Mutating a minibinder against a fungal defective in cullin neddylation protein

The starting design was an 85-residue minibinder that rested two helices against the defective in cullin neddylation protein from Mucorales, of which the sequence here may be a single domain. All structures and binding effects described are computed, and none was measured.

Target sequence: MASRQQQIDKVNQLIDFTGLSERECARMLKACNWDINMALNHVYDQQALHRQQQQQQGSKPSKAYTQNINKLFDAYKDNQKPDLITVDGTMQLCQDLEIEPTQLEFLLISHQLGSERMGEFTRDAFTKGCLELQADTVQKLKQALDITLKQQFETDQGFRKIYSYAFLLGRQTGQKSLSLEAAIELWRLLLTDRFSLLEQWIKFLEEKHGKAISRDTWNLFLDFASQQNLDMKAYDSEGAWPILIDEFVEYMQQQ

Starting binder sequence: SESKEAKKERALRLIRIFFGEAFDALAEASSDDDDDDDDDAFSSAIEDLIHTVFFYLALALSYKDEDLLELANDFLDLIRRLFSR

Predicted starting complex, target first:
Amino acid sequence: MASRQQQIDKVNQLIDFTGLSERECARMLKACNWDINMALNHVYDQQALHRQQQQQQGSKPSKAYTQNINKLFDAYKDNQKPDLITVDGTMQLCQDLEIEPTQLEFLLISHQLGSERMGEFTRDAFTKGCLELQADTVQKLKQALDITLKQQFETDQGFRKIYSYAFLLGRQTGQKSLSLEAAIELWRLLLTDRFSLLEQWIKFLEEKHGKAISRDTWNLFLDFASQQNLDMKAYDSEGAWPILIDEFVEYMQQQ
Amino acid sequence: SESKEAKKERALRLIRIFFGEAFDALAEASSDDDDDDDDDAFSSAIEDLIHTVFFYLALALSYKDEDLLELANDFLDLIRRLFSR
């Protein structure tokens, strides 16, 4: 059983981490046998669900959370650009989160932390993203990635946000389009378990020797691929689909 | 449950695509003798391409893949040409 001073210290730490009242933090710690990590997990799970409802009223971040998030950012910041996390900091962050930059998880965390360029995070966007998760330590950020962000990704709205973001992050600087090779690999990453004709789509694209993928084609392809009862014989070629999708349907009709 | 080898192979494919595209764009920009646009937009585009190449270079080195090390040498040669202008 923790000493009275140890109990007081843990309650104050939980208040600082969560922003909850002293009474609520003490109750949670007592229920978790004074294990601060277990108490944090319970509070975090409740706050993740509550956050979606609280968006109607806004959230009020605590000063302790903001100070801790700035310390977290500072652990990864560039020496010459103190308001940016750059290449070395990003590699260290991925190592600490136990992810690889080529995995889906990096796309999820990059989206949440507002990255606009692969391997770069601004202080402002990073801080906002961490506040939204109530995550002011790397351990809390890893838990949010493994639970909250993956659950959001499983919803239709959450998936569409990540899908659209992948285009923006994957295109080269100064280009409006995504290269065909990059688009194919991102489609494999995102749609393998979601679109049953993905292999045929990729084979068609490789045989067509096609061009770069526009943002409109990228986004409309998700609408096309999301149809539950896709019937190639009922397809309306005079609809609003991009020509590339019309050509794919023709390709499938000749199969 | 993707295997370690499958994850590495996917990572290497992605590195080759994004590194190669950024390298080719940077090589094309460096070979243009026409400097019609010296403003911040051109310099920012070059900086962004170098950032992208450095990011994928760092990622490639973490895998210690010999083919990616050869690509890193090609990048260093390009950077030397850019700074020799």

On the binder's first helix, Leu14, Ile17 and Phe18 covered a surface that included the target's Gly170, Ala182 and Glu185, and Arg13 formed a salt bridge with Glu185. On the second helix, Phe55 and Leu59 lay in a hydrophobic patch around the target's Met91 and Pro101, while Asp48 and His51 engaged the loop carrying Arg117 and Met118. Each new design was made from the best so far, called the reference, and compared with it. All mutations were in the binder, and residues numbered above 85 always belong to the target.

The first design had valine in place of Ile17, aspartate in place of Glu47 and valine in place of Leu59. Versus the reference, it was predicted to be much the stronger binder. Each side chain had lost a carbon. Val17 still lay against the target's Glu181, Ala182 and Glu185, and Val59 against Met91 and Pro101. Asp47 gave up the salt bridge to the target's Lys81 and only grazed Arg117. Smaller side chains may have let the helices seat better, although no single mutation could be credited. This design became the reference, and all three mutations were carried forward.

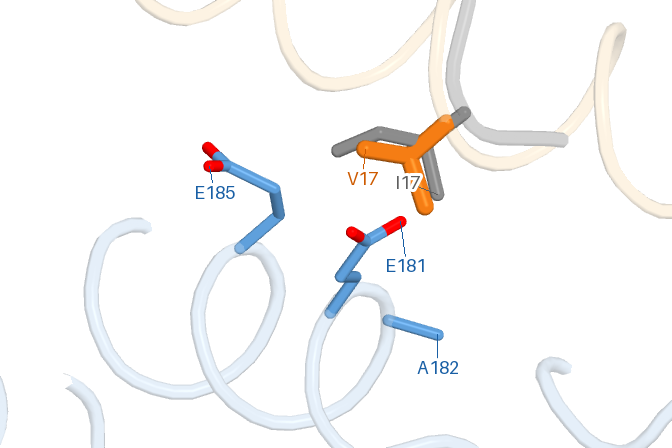
Valine in place of Ile17 beside Glu181, Ala182 and Glu185, with the old side chain gray, the new one orange and the target's residues blue. These views use one predicted model apiece and draw its polar contacts as dashes; only those that persist from model to model count as bonds in the text.

With phenylalanine in place of both Arg10 and Arg13, and isoleucine in place of Val17, the predicted verdict was strongly unfavorable. No reliable bound arrangement emerged. In the reference, Arg10 had leaned on the target's Arg188 and Leu189, and Arg13 had paired with Glu185. An aromatic ring cannot replace that salt bridge, which may have contributed, but the three mutations were not separated.

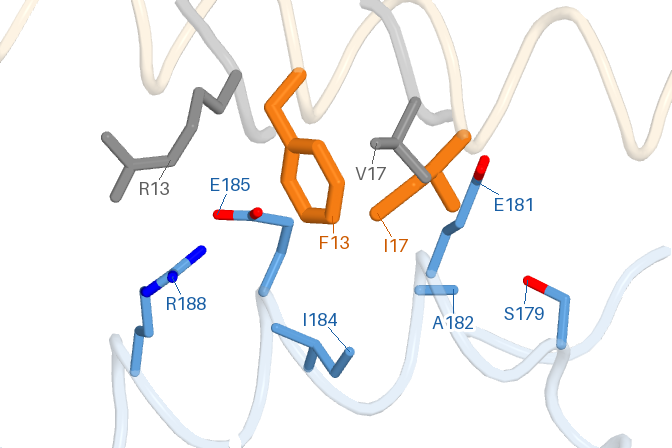
Isoleucine in place of Val17 and phenylalanine in place of Arg13, overlaid on the reference pose near the target's Glu181, Ala182, Glu185 and Arg188.

Serine in place of Asp48, threonine in place of His51 and lysine in place of Ser62 together counted as a large loss for predicted binding. Ser48 reduced a salt bridge with the target's Arg117 to a hydrogen bond. Thr51 touched Glu120 but lacked the histidine's packing on Arg117 and its hydrogen bond to the Met118 backbone. Lys62 gained a salt bridge with Glu100, while the binder's Tyr63 lost hold of that same residue. The new charge pair apparently did not repay what was given up.

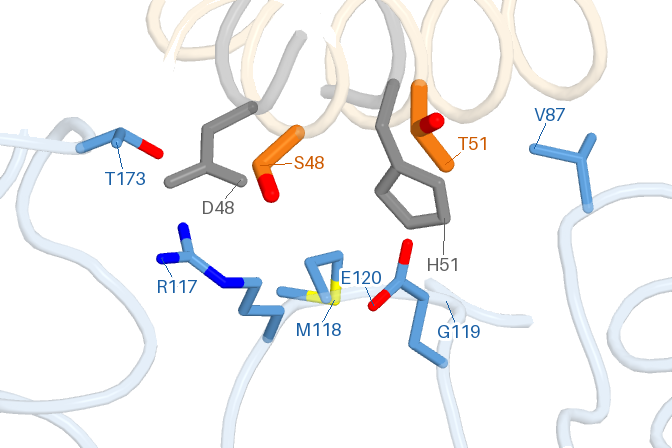
Threonine in place of His51 and serine in place of Asp48, with the target's Arg117, Met118, Glu120 and Thr173.

For aspartate in place of Phe18, the result was far poorer predicted binding. The ring on the first helix had covered the target's Gly170, Ala182 and Leu186, and without it the binder could not be placed with confidence. A carboxylate is costly to strip of water, and these nonpolar groups probably offered it nothing in return.

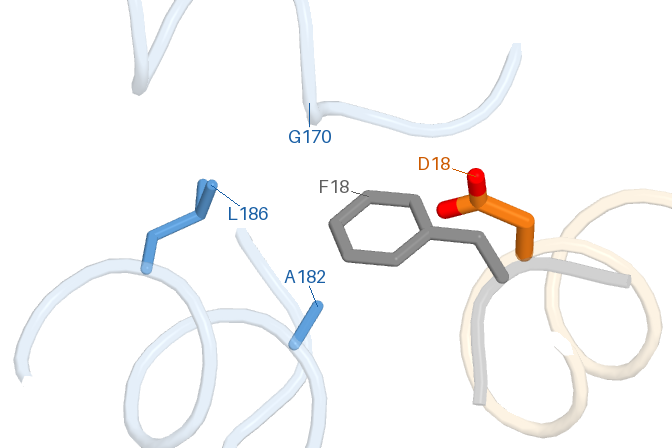
Aspartate in place of Phe18, overlaid on the reference pose beside the target's Gly170, Ala182 and Leu186.

Glutamine in place of Phe55 rendered the binder much less potent in the prediction. Phe55 had reached from the second helix to the target's Pro101, Phe106, Met118 and Gly119, and the mutant had no dependable binding position. A flexible polar amide was presumably a poor substitute for a broad hydrophobic ring.

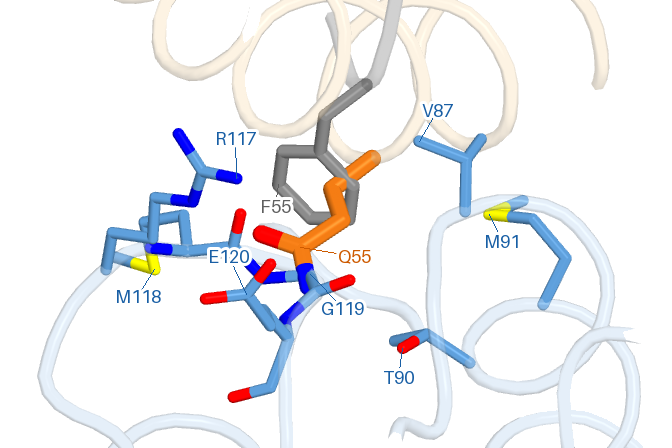
Glutamine in place of Phe55, overlaid on the reference pose among the target's Val87, Met91, Met118 and Gly119.

Relative to the reference, leucine in place of Phe55 was expected to make a far poorer binder. Again no trustworthy complex formed. Since leucine is hydrophobic, polarity alone could not account for both results at this position. The pocket seemed to need the size or flat shape of the ring as well.

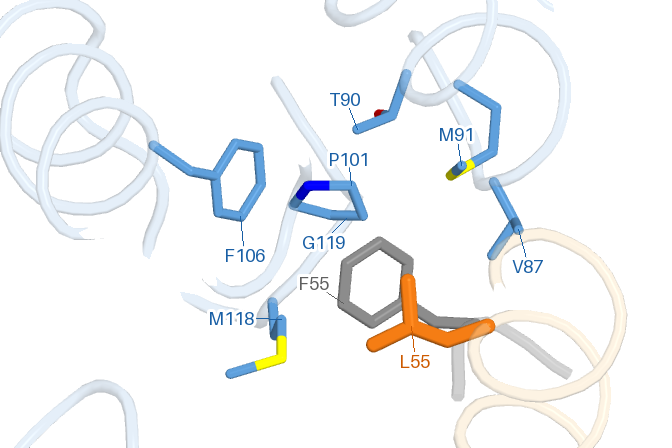
Leucine in place of Phe55, with the target's Met91, Pro101, Phe106 and Met118.

The design with leucine in place of Ala22 was probably much the weaker binder, according to the prediction. Ala22 had only brushed the target's Gln172, and Leu22 found no lasting partner. Contacts shifted along the first helix: Ile15 left the target's Thr102, Val17 left Glu185 and Phe18 left Gly170, while Arg10 and Leu14 gained new ones. The added bulk may have displaced the helix.

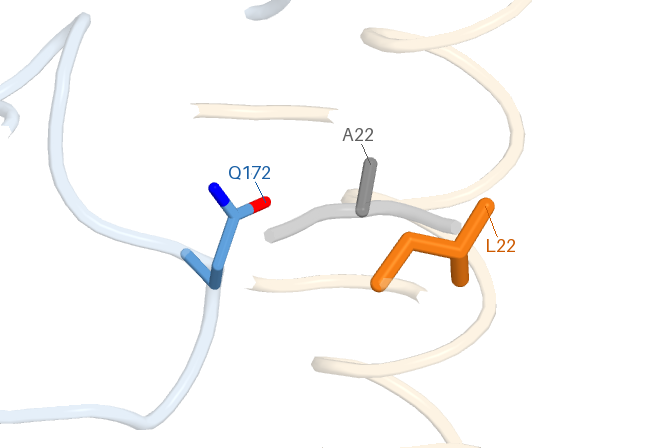
Leucine in place of Ala22 near the target's Gln172.

For asparagine in place of Arg13, valine in place of Ile15 and leucine in place of Ala58, the computed verdict was heavily unfavorable. The binder's position became uncertain. The mutations removed the charge that paired with the target's Glu185, shortened a side chain resting on Thr102 and enlarged one already touching Met91. Lost attraction or crowding could each have been responsible.

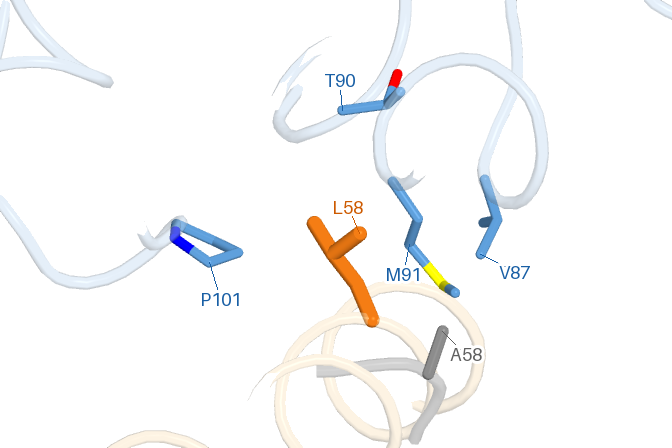
Leucine in place of Ala58, with the target's Val87, Thr90, Met91 and Pro101.

Leucine in place of Phe18 amounted to a large setback for predicted binding. Leu18 retained the target's Gly170 but no longer reached Ala182 or Leu186. The binder's Leu14 picked up Glu185 and Leu186, while on the second helix Phe55 slipped off Pro101 and Val59 off Met91. Together with the aspartate result, this suggested that position 18 needed a full ring to span its site.

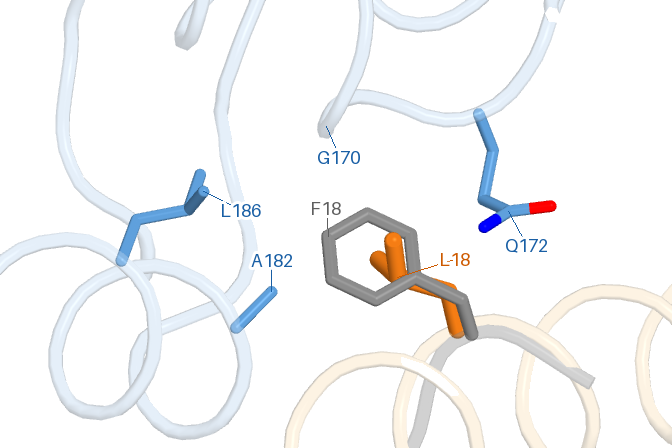
Leucine in place of Phe18, with the target's Gly170, Ala182 and Leu186.

Combining lysine in place of Arg10, glutamine in place of His51 and phenylalanine in place of Val59 gave far poorer predicted binding. No convincing complex was obtained. Lysine preserved the charge at position 10, but glutamine removed the ring that had lain on the target's Arg117, and phenylalanine put a large group where valine had sufficed against Met91 and Pro101. The individual effects remained unknown.

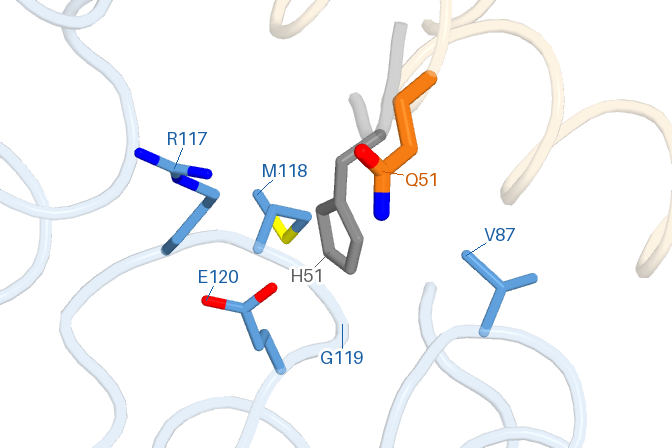
Glutamine in place of His51 beside the target's Arg117, Met118 and Gly119.

Glutamine in place of Arg10 rendered the binder much more potent in the prediction. The arginine had lain against the target's Arg188 and Leu189, whereas Gln10 hydrogen-bonded to Gln103 and the backbone of Thr102. The binder's Tyr63 also settled on Thr102, though Phe55 lost touch with Pro101. The gain could have come from the new bonds or from removing a positive charge beside Arg188. This design became the reference, and Gln10 was carried forward.

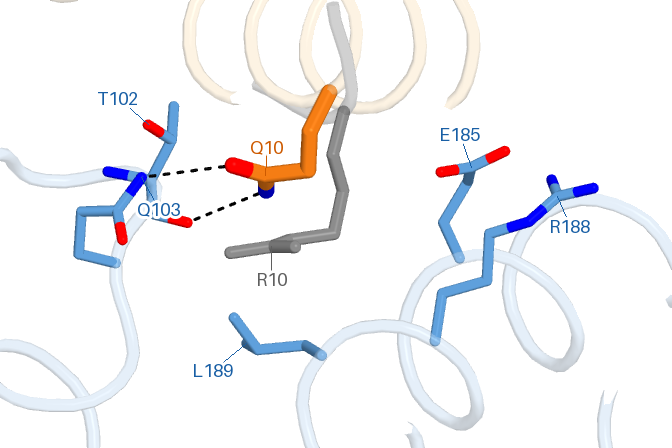
Glutamine in place of Arg10, with the target's Thr102, Gln103, Arg188 and Leu189.

Relative to this new reference, glutamine in place of Thr52 made a poorer predicted binder. Thr52, on the second helix, had no persistent partner, and Gln52 reached the target's Thr173 with a hydrogen bond. However, Gln10 lost its hydrogen bonds and Asp47 lost the salt bridge it made with Arg117 in the reference. The local gain seemed to come at the expense of the wider fit.

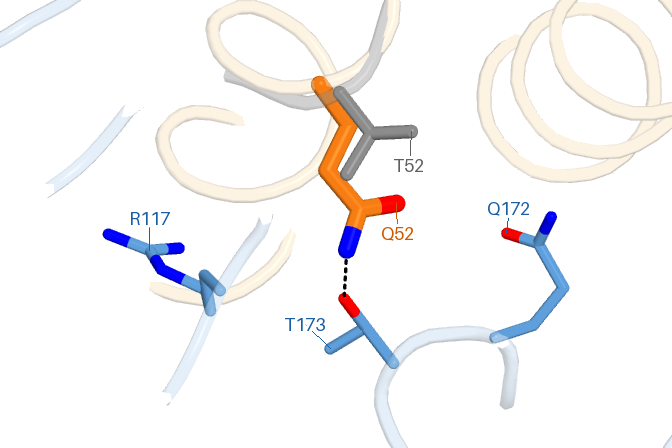
Glutamine in place of Thr52 near the target's Arg117, Gln172 and Thr173.

A design with aspartate in place of Glu21, glutamine in place of Ala25 and serine in place of Asp48 was predicted to be weaker than the reference. Asp21 kept the hydrogen bond to the target's Ser179 and escaped the like charge of Glu181, and Gln25 reached Gln172 and Gln175. Ser48 still hydrogen-bonded to Arg117 and Thr173, but neither it nor Asp47 formed a salt bridge with Arg117, and Gln10's bonds disappeared. The added contacts apparently did not offset these losses.

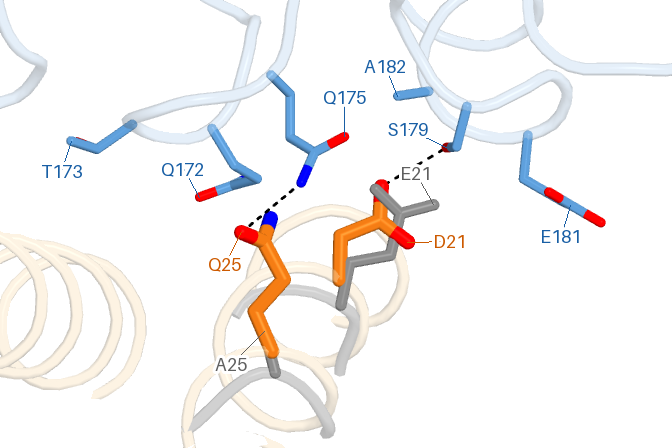
Aspartate in place of Glu21 and glutamine in place of Ala25, with the target's Gln172, Gln175, Ser179 and Glu181.

With isoleucine in place of Lys7, glutamine in place of Ala25 and isoleucine in place of Ala45, the predicted verdict was very unfavorable. The binder found no reliable position. The original residues had merely skimmed the target's Gln103, Gln172 and Thr173, respectively, so their contacts did not explain so large an effect.

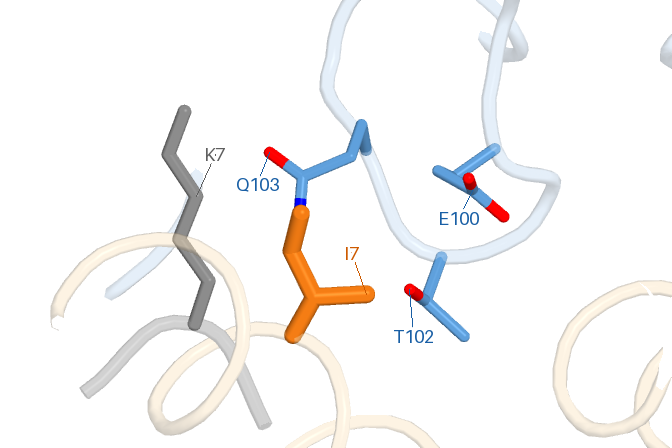
Isoleucine in place of Lys7, overlaid on the reference pose near the target's Glu100, Thr102 and Gln103.

Proline in place of Arg13 counted as a loss for predicted binding. The salt bridge to the target's Glu185 vanished, and Pro13 hardly reached that residue. The binder's Lys7 gained a salt bridge with Glu100, but Gln10 and Tyr63 let go of Thr102. Proline lacks the backbone amide hydrogen that a helix uses, so distortion of the first helix may have added to the cost.

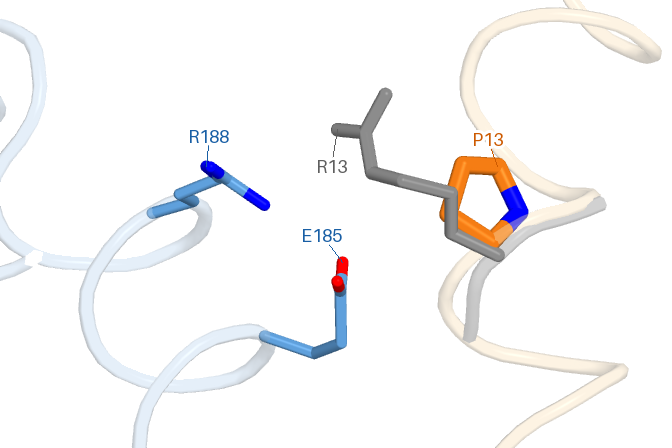
Proline in place of Arg13 beside the target's Glu185 and Arg188.

Glutamine in place of Ala25, this time alone, gave poorer predicted binding. Where alanine had scarcely touched the target's Gln172, glutamine packed against it and formed a hydrogen bond. Farther back along the helix, Gln10 lost its bonds, and Tyr63 on the second helix no longer packed on Thr102. As at position 22, a longer side chain may have shifted the binder.

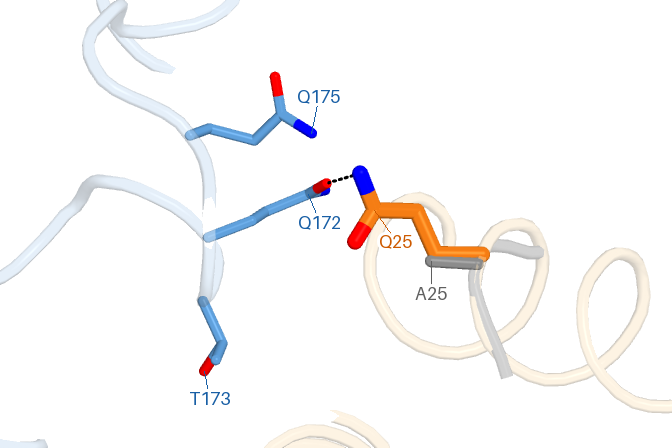
Glutamine in place of Ala25, with the target's Gln172, Thr173 and Gln175.

Leucine in place of Gln10 left the binder about equally potent in the prediction. Leu10 exchanged the hydrogen bonds to the target's Thr102 and Gln103 for hydrophobic contact with Leu189. Those bonds were therefore replaceable, and their loss alone might not explain the weaker designs above. Glutamine and leucine are both uncharged, which supported the idea that removing arginine had been the benefit. The reference kept Gln10.

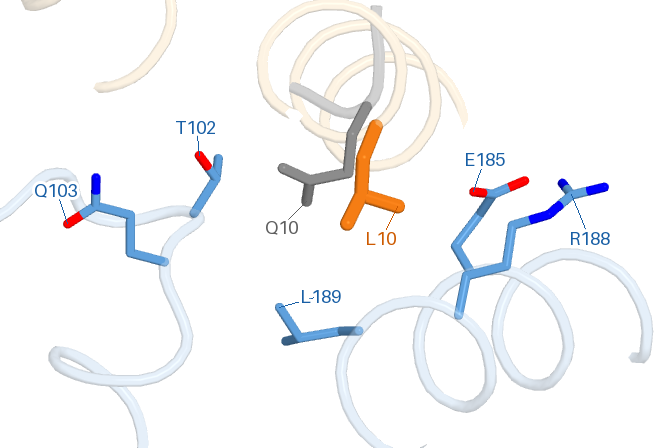
Leucine in place of Gln10, with the target's Thr102, Gln103, Arg188 and Leu189.

Relative to the reference, isoleucine in place of Ser62 was expected to make a poorer binder. Serine had lightly touched the target's Met91, whereas isoleucine packed on Pro101, and the binder's Phe54 gained contact with Val87. Gln10 nevertheless lost its hydrogen bonds, and Tyr63 its packing on Thr102. The branched side chain may have disturbed the seating of its neighbors.

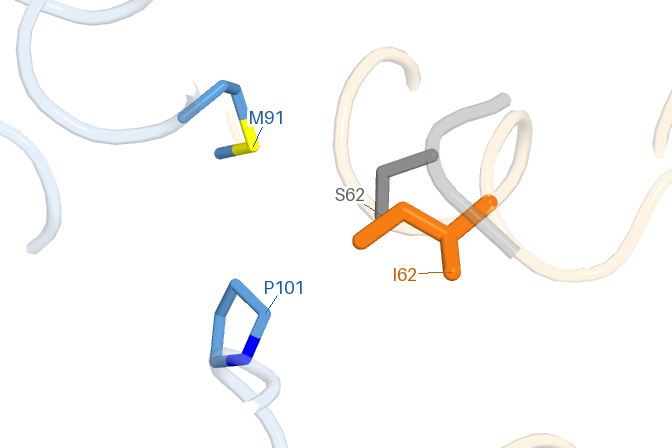
Isoleucine in place of Ser62 beside the target's Met91 and Pro101.

The best design overall carried glutamine in place of Arg10, valine in place of Ile17, aspartate in place of Glu47 and valine in place of Leu59. It was predicted to bind far better than the starting design, with a confidently modelled interface.

Final binder sequence: SESKEAKKEQALRLIRVFFGEAFDALAEASSDDDDDDDDDAFSSAIDDLIHTVFFYLAVALSYKDEDLLELANDFLDLIRRLFSR

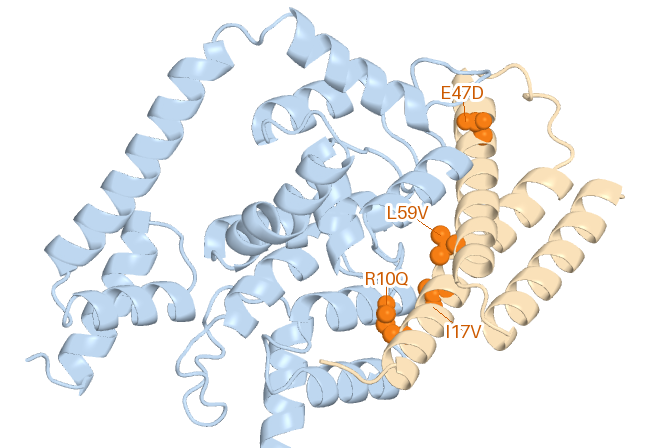
The whole final complex, with the target pale blue, the binder pale orange and the side chains that differ from the start shown as orange spheres.

The predictions favored a binder anchored by phenylalanine on each helix: Phe18 over the target's Gly170, Ala182 and Leu186, and Phe55 among Val87, Met91, Phe106, Met118 and Gly119. Leucine was insufficient at either position. Position 10 did best with an uncharged side chain, glutamine or leucine, and Arg13 was worth keeping opposite the target's Glu185. The best design also had compact valines at 17 and 59, aspartates at 47 and 48 paired with the target's Arg117, and His51 bonded to the Met118 backbone, although these positions were only mutated in combinations. The predictions argued against polar replacements for the anchors, proline at position 13, and the larger side chains tried at 22, 25, 52 and 62, where a new contact, if one formed at all, came with losses elsewhere.